Scientist: An arginine on a helix, with phenylalanines close by, marks this site on a HigA-family addiction module antidote protein from Betaproteobacteria.

The target sequence is MMTIVRAGFGPRIFLPVVRGPARAPRHPGRFLETRFMRPAGISQDALARALGVSRRRVNELTRGRRAFTPDTAVRLGIFFGTDPLLWMHLQAAWDTHIAWRSLCGTADG

The starting minibinder, 82 residues long, is DLFEELDRVADKLFELFGDEGREFARRWRRIAKNLSDADIKIAINTLEFGFKQFQQRAAKDNSPPSPERFLDHFEDLLEDFQ

Backbone model:
């Protein structure tokens, strides 16, 4: 079933509201903590030192109070040996989810 | 093709764990059919990182983590993509 949601401002475009995924997208900060820091045994303080950033910044990233930026994504990719775009994909999916809830609400809630 | 890349990586990472590891890799392949390209890339990087940590701990401690604990740990990861 398709529910049409009217955006508040801008062009009057009625888009079908597709039923969202069965679960919320992964939170980038929780993903960092549970899938990278915890398995590697790395504390927030140790990660901050390794990245060359403040402990406060790492804490804010893991708690979702600070967005992952391209600078942060590259630092994390270098440190963990992963594709830096991983972090930008996680952040983009999360930001889009939040924007959808703020602007349109959800068909499920 | 990122779906095939994920499948290859999962099979390689779990071949060392025998049939149980291959069954785990097949479960990942089934889930990947419903994932975006971005999600598949995330899964590949996360699986490779986890296996790297397993290997590094095994080499460092001379007492490797059990295959069962390794596979159980990554079963929780599989739920992040369901």
């Amino acid at each position: 079933m398709m529910t049409i949601v009217r955006a508040g401002f801008g062009p009057r475009i009625f888009l079908p509201v597709v039923r969202g995924p069965a679960r919320a997208p992964r939170h980038p900060g929780r993903f960092l903590e549970t899938r990278f820091m915890r398995p590697a045994g790395i504390s927030q303080d140790a990660l901050a030192r390794a990245l060359g950033v403040s402990r406060r910044r790492v804490n804010e990233l893991t708690r979702g109070r600070r967005a992952f930026t391209p600078d942060t994504a590259v630092r994390l990719g270098i440190f963990f040996g992963t594709d830096p775009l991983l972090w930008m994909h996680l952040q983009a999916a999360w930001d889009t989810h939040i924007a959808w809830r703020s602007l349109c609400g959800t068909a499920d809630g | 093709d990122l779906f095939e890349e994920l499948d290859r990586v999962a099979d390689k990472l779990f071949e060392l764990f025998g049939d149980e590891g291959r069954e785990f890799a097949r479960r990942w392949r089934r889930i990947a059919k419903n994932l975006s390209d971005a999600d598949i890339k995330i899964a590949i990087n996360t699986l490779e990182f986890g296996f790297k940590q397993f290997q590094q701990r095994a080499a460092k401690d001379n007492s490797p983590p059990s295959p069962e604990r390794f596979l159980d740990h990554f079963e929780d990861l599989l739920e992040d993509f369901q």

How do they meet?

Colleague: All structures and binding effects here come from computation, not measurement. The binder's helix 3 lies across a hydrophobic patch that includes target Phe31, Phe36 and Leu86. Helix 4 faces that arginine, target Arg35, along with the target's loop residues Arg23 and Arg26.

Scientist: Each candidate mutates the incumbent, the best binder so far. What does Leu77Val+Phe81Leu do?

Colleague: Predicted binding is weaker. Both side chains are on helix 4. Val77 still touches target Arg35 but loses Phe31, while Leu81 gives up target Arg23, Arg26 and Phe31. The smaller groups probably cannot reach far enough.

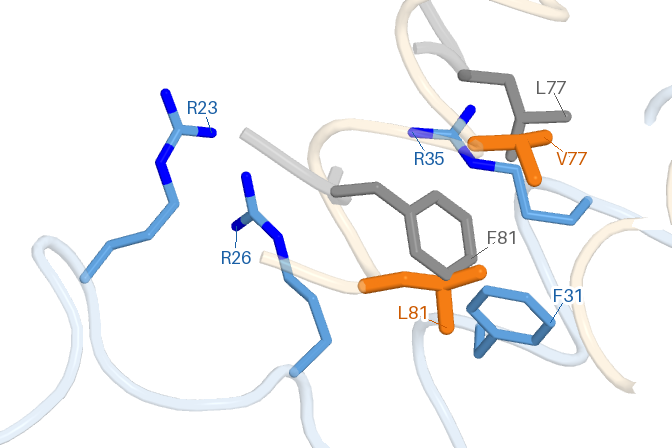
Leu77Val+Phe81Leu near target Arg23, Arg26, Phe31 and Arg35, with old side chains gray, new ones orange and target residues blue. The close-ups each come from a single predicted structure, whose polar contacts are dashed; the description keeps to bonds found in a majority of the models.

Scientist: And Phe49Tyr+His73Val+Leu77Thr?

Colleague: That is expected to reduce affinity. On helix 3, Tyr49 adds a hydrogen bond to the backbone of target Phe36 but loses Ala40. Thr77 swaps packing against target Phe31 and Arg35 for a hydrogen bond to Arg35, and Val73 loses histidine's faint contacts. The polar gains may not repay the lost packing.

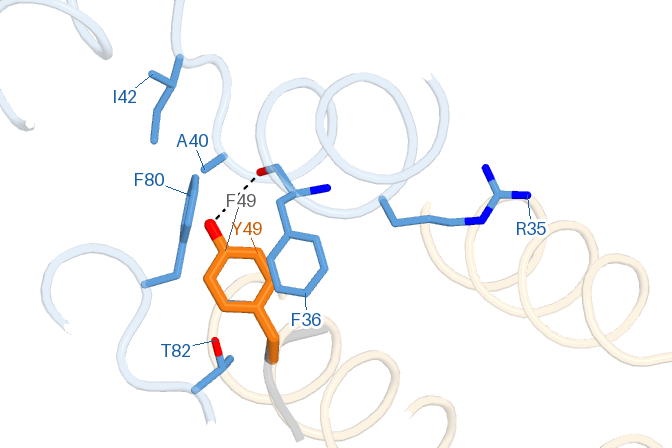
Phe49Tyr beside target Phe36, Ala40 and Phe80.

Scientist: What about Lys52Arg+Asp76Glu?

Colleague: Predicted binding is stronger, making this the incumbent. Lys52 on helix 3 had no lasting contact, whereas arginine's broad guanidinium group hydrogen-bonds to the backbone of target Phe80 and Gly81. On helix 4, the longer Glu76 forms a salt bridge with target Arg35, replacing a backbone hydrogen bond.

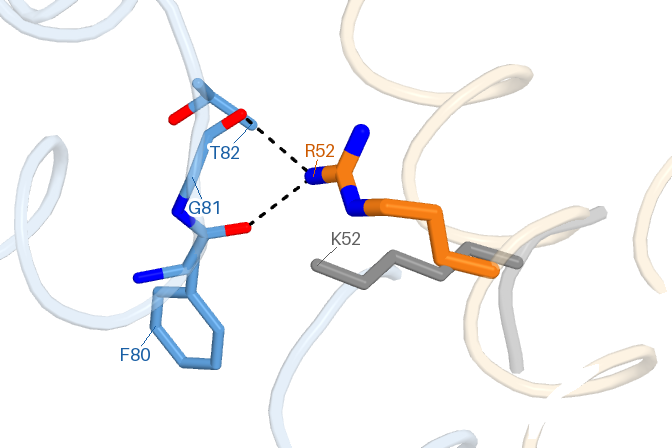
Lys52Arg near target Phe80, Gly81 and Thr82.

Scientist: How does Thr46Val+Phe49Met fare?

Colleague: Expected affinity falls sharply, and no reliable binding arrangement emerges. These helix 3 positions covered target Phe31, Arg35, Phe36, Ala40 and Phe80. Losing the hydroxyl, the ring or both could be responsible.

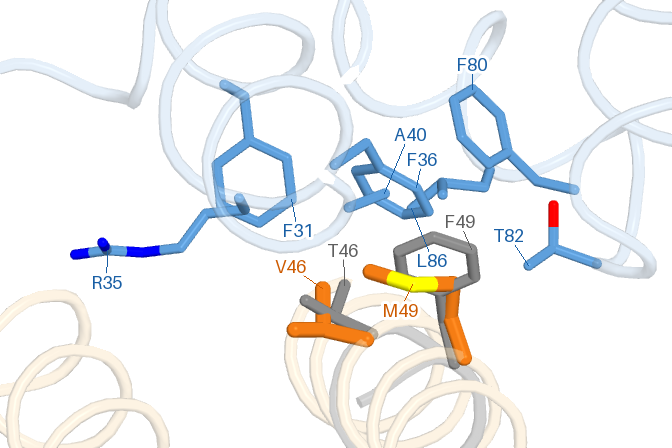
Thr46Val+Phe49Met near target Phe31, Phe36 and Phe80.

Scientist: Take Trp28Met+Leu47Ile+Gly50Leu+His73Asn.

Colleague: It is expected to enhance affinity and becomes the incumbent. Leu50 on helix 3 packs against target Pro39, where glycine offered no side chain. Asn73 grazes that proline instead of resting on target Arg35, and positions 28 and 47 stay off the interface. The added hydrophobic contact is a plausible cause, though it is not isolated.

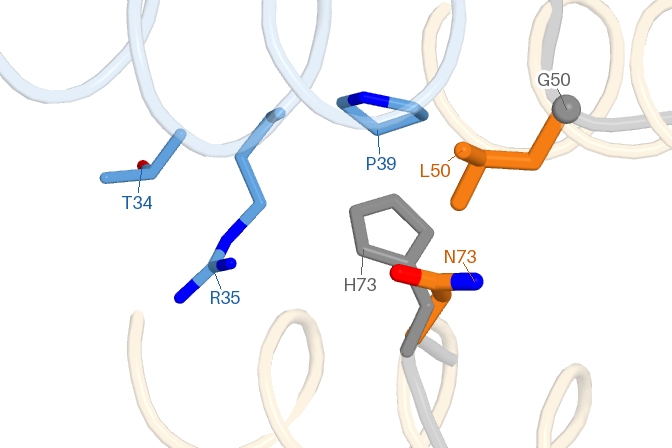
Gly50Leu+His73Asn near target Arg35 and Pro39.

Scientist: And Leu78Met alone?

Colleague: Modelled binding is stronger, so Met78 is carried forward. Neither residue at this helix 4 position holds on to the target, and binder Asp80 actually loses contact with target Phe31. The contacts don't explain the gain.

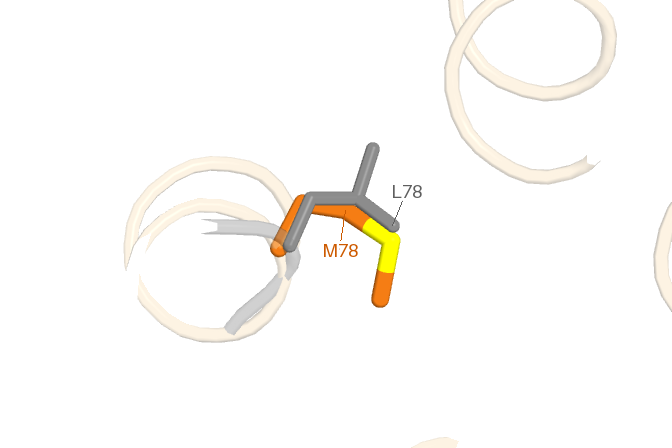
Leu78Met, with no target residue close enough to draw.

Scientist: What happens with Leu50Arg+Glu76Gln+Asp80Asn?

Colleague: Predicted binding is much weaker, with no trustworthy placement. Binder Glu76 formed salt bridges with target Arg35 and Arg38, and Asp80 with Arg35. Neutralizing both while replacing Leu50 with a positive charge probably suits this arginine-rich surface poorly.

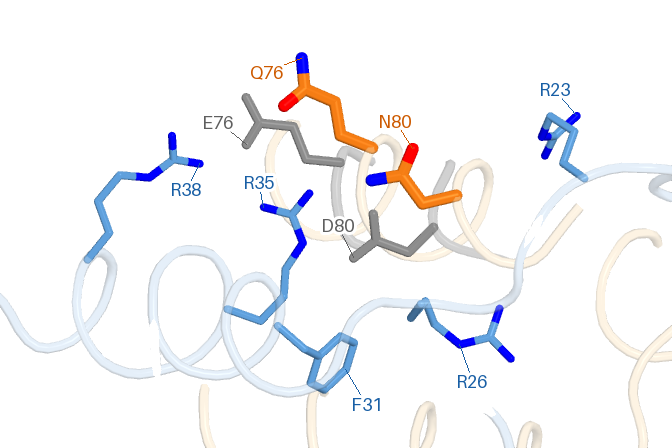
Glu76Gln+Asp80Asn, laid onto the earlier design's pose, near target Arg26, Arg35 and Arg38.

Scientist: Consider Asn34Met+Thr46Val+Asn73Arg+Leu77Tyr.

Colleague: This is expected to reduce affinity greatly, and the complex becomes uncertain. Asn34 on helix 2 was not in contact, but Thr46 and Leu77 both lay against target Phe31, and Asn73 against Pro39. Tyrosine might crowd the patch, or arginine repel the target's own.

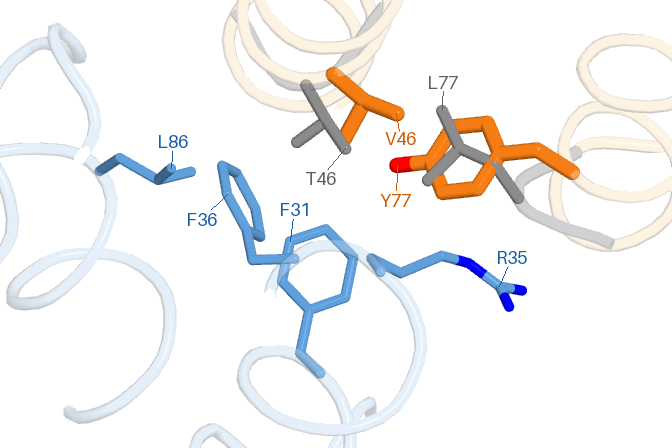
Thr46Val+Leu77Tyr near target Phe31, Arg35 and Phe36.

Scientist: What of Ile42Met+Arg52Gln+Leu77Phe?

Colleague: Computed binding is far weaker, again without a dependable arrangement. Ile42 on helix 3 nestled among target Phe31, Leu86, His89 and Leu90, and flexible methionine may fit less well. Arg52's hydrogen bonds and Leu77's packing are also at stake, so the cause is unresolved.

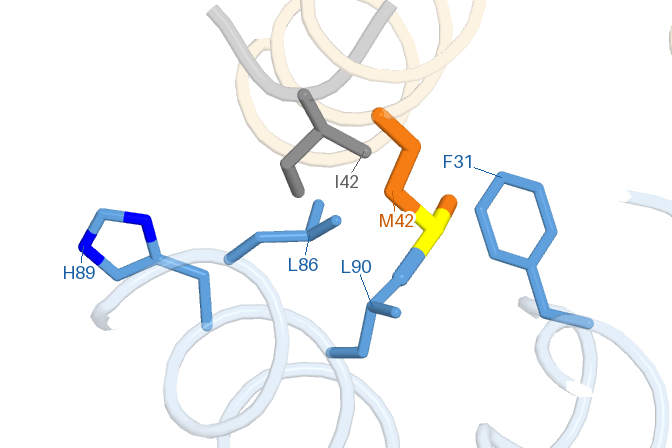
Ile42Met among target Phe31, Leu86, His89 and Leu90.

Scientist: And Phe49Tyr+Arg52Lys+Glu76Phe+Phe81Leu?

Colleague: Predicted affinity drops steeply. Tyr49 keeps its packing and hydrogen-bonds to target Phe36, but Lys52 only brushes the backbone that arginine held. Phe76 rests on target Arg35 without salt bridges, and Leu81 loses target Arg26 and Phe31. These losses probably add up.

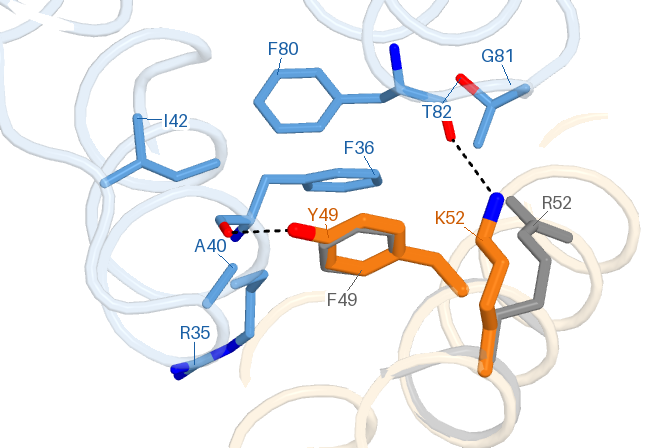
Phe49Tyr+Arg52Lys near target Phe36, Phe80 and Gly81.

Scientist: How about Lys41Phe+Asn45Gln+Pro65Ala?

Colleague: Predicted binding strengthens, giving a new incumbent. Lys41 on helix 3 made no persistent contact, but phenylalanine packs against target Asp83, Leu85, Leu86 and His89. Gln45 keeps asparagine's hydrogen bond to the Asp83 backbone and adds packing there, while loop position 65 stays clear. Covering the leucines with a ring plausibly helps, though credit cannot be separated.

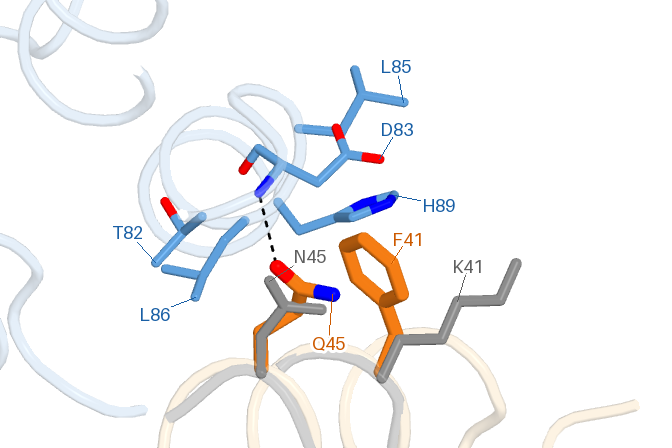
Lys41Phe+Asn45Gln near target Asp83, Leu85, Leu86 and His89.

Scientist: What does Leu50Val+Arg52Glu+Arg69Glu give?

Colleague: Much weaker predicted binding. Val50 still meets target Pro39, and position 69 on helix 4 touches nothing steadily. Glu52 loses the backbone of target Phe80 and Gly81, probably because a carboxylate cannot donate hydrogen bonds to carbonyls.

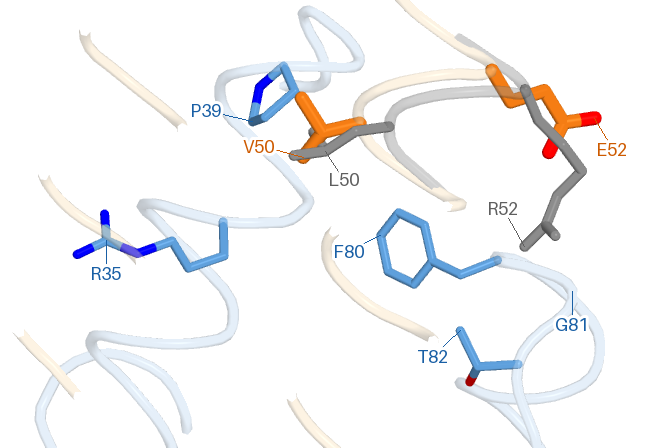
Leu50Val+Arg52Glu near target Pro39, Phe80 and Gly81.

Scientist: And Phe49Ile+Glu76Leu?

Colleague: The pair is expected to reduce affinity substantially. Ile49 retains target Phe36 and Phe80 and adds Thr82, but may match them less well than a flat ring. Leu76 forfeits the salt bridges, and binder Arg57 loses its hydrogen bond to the backbone of target Pro39.

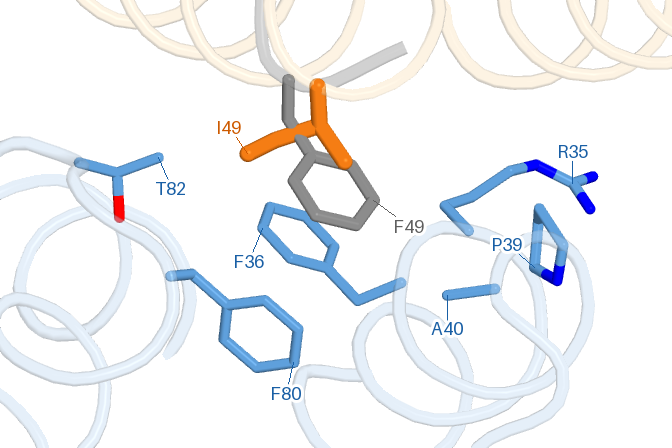
Phe49Ile near target Phe36, Phe80 and Thr82.

Scientist: Where does Asp39Glu+Gln53Ile+Arg69Gln+Leu77Ala land?

Colleague: Its modelled binding is weaker. On helix 3, Glu39 moves a salt bridge from target Arg26 to Arg23, and Ile53 adds target Pro39 to its Ala40 contact. Gln69 stays clear. Ala77 loses target Phe31 and scarcely reaches Arg35, which may outweigh the added packing.

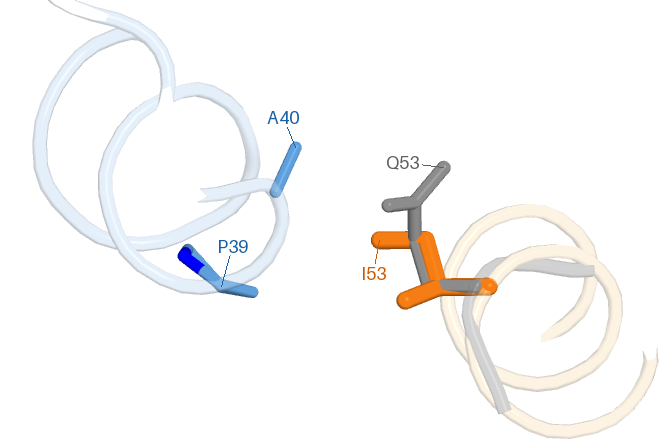
Gln53Ile beside target Pro39 and Ala40.

Scientist: What about Ala38Val+Phe49Met+Asn73Ser+Asp80Phe?

Colleague: Predicted binding weakens greatly. Val38 on helix 3, Met49 and Ser73 keep their predecessors' partners. Phe80 on the binder loses the salt bridge to target Arg35 and gains target Phe31, which binder Phe81 loses. The missing charge and the missing ring at 49 are both suspects.

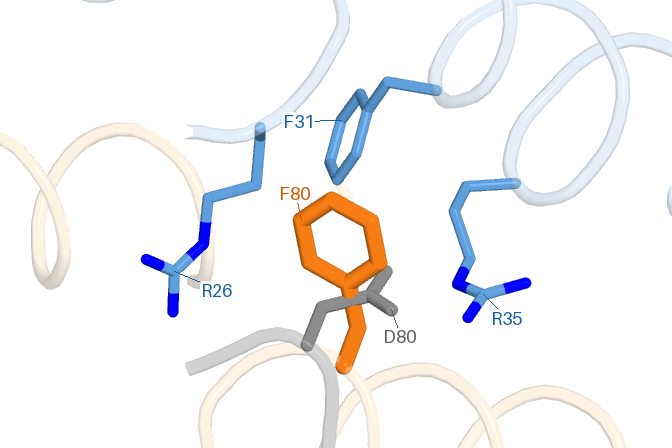
Asp80Phe near target Arg26, Phe31 and Arg35.

Scientist: And Glu76Asp by itself?

Colleague: Expected affinity is essentially unchanged, so Glu76 stays. Aspartate keeps the backbone hydrogen bond to target Arg35 but loses the salt bridges to Arg35 and Arg38. Negative charge may therefore matter more than those particular bridges, which hints that Arg52 supplied the earlier gain.

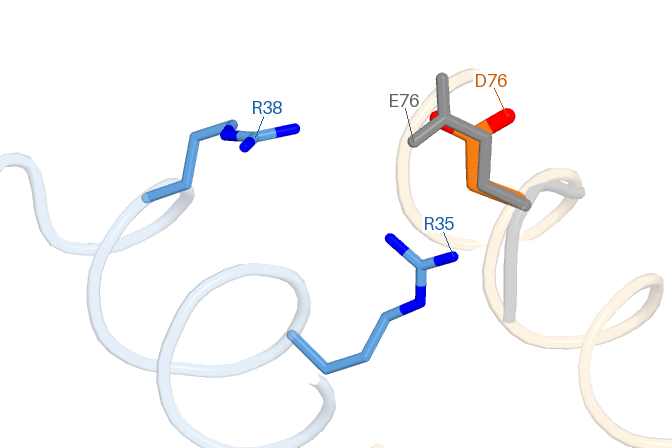
Glu76Asp near target Arg35 and Arg38.

Scientist: How does Phe41Met+Phe49Leu+Glu76Val+Leu77Met do?

Colleague: Computed affinity is far lower, and no convincing complex forms. The rings that covered target Leu85, Leu86, Phe36 and Phe80 disappear, along with the acid facing Arg35, while Leu77's packing on target Phe31 is put at risk. Any of these could contribute.

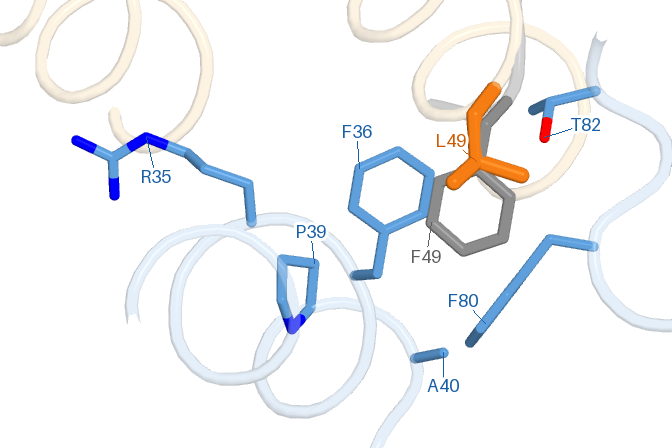
Phe49Leu near target Phe36 and Phe80.

Scientist: And Thr46Phe+Gln82Glu?

Colleague: That is expected to reduce affinity markedly. Phe46 adds target Arg35 to its Phe31 and Phe36 contacts, but binder Leu50 and Asn73 lose target Pro39, suggesting the ring wedges the surfaces apart. At the binder's tail, Glu82 loses the backbone hydrogen bond to target Arg23.

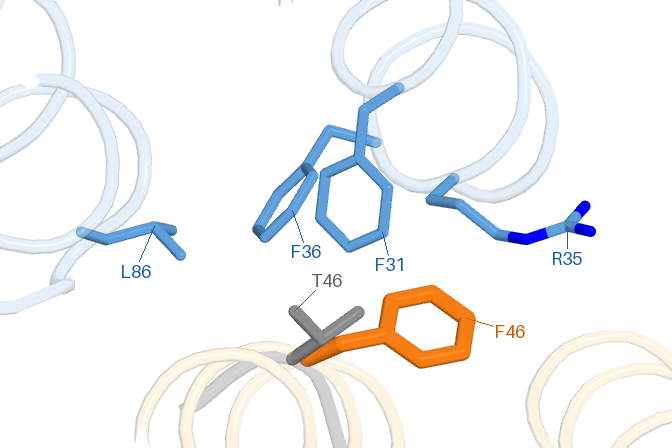
Thr46Phe near target Phe31, Arg35 and Phe36.

Scientist: Which design comes out best overall?

Colleague: The incumbent formed by Lys41Phe+Asn45Gln+Pro65Ala, which also carries Lys52Arg+Asp76Glu, Trp28Met+Leu47Ile+Gly50Leu+His73Asn and Leu78Met. Its predicted binding is far stronger than the start's, with a confidently modelled interface.

Its sequence is DLFEELDRVADKLFELFGDEGREFARRMRRIAKNLSDADIFIAIQTIEFLFRQFQQRAAKDNSPASPERFLDNFEELMEDFQ

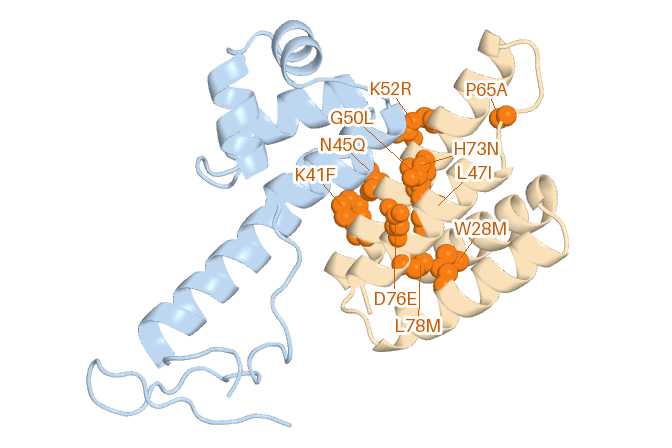
The final complex, with the target pale blue, the binder pale orange and side chains that differ from the start as orange spheres.

Scientist: So what does this target want?

Colleague: The predictions favor hydrophobic coverage from helix 3: binder Phe41 and Ile42 around target Leu86 and His89, a compact Thr46, Phe49 against target Phe36 and Phe80, and Leu50 on target Pro39. Binder Gln45 and Arg52 add hydrogen bonds to the target's loop backbone. On helix 4, they favor Leu77 and Phe81 against target Phe31, with acids at 76 and 80 facing the arginines; either acid serves at 76.

They disfavor shrinking 77 or 81, adding bulk at 46, replacing Phe49 or Arg52, and removing those acids. Most of these mutations came in combinations, so each individual preference remains an inference.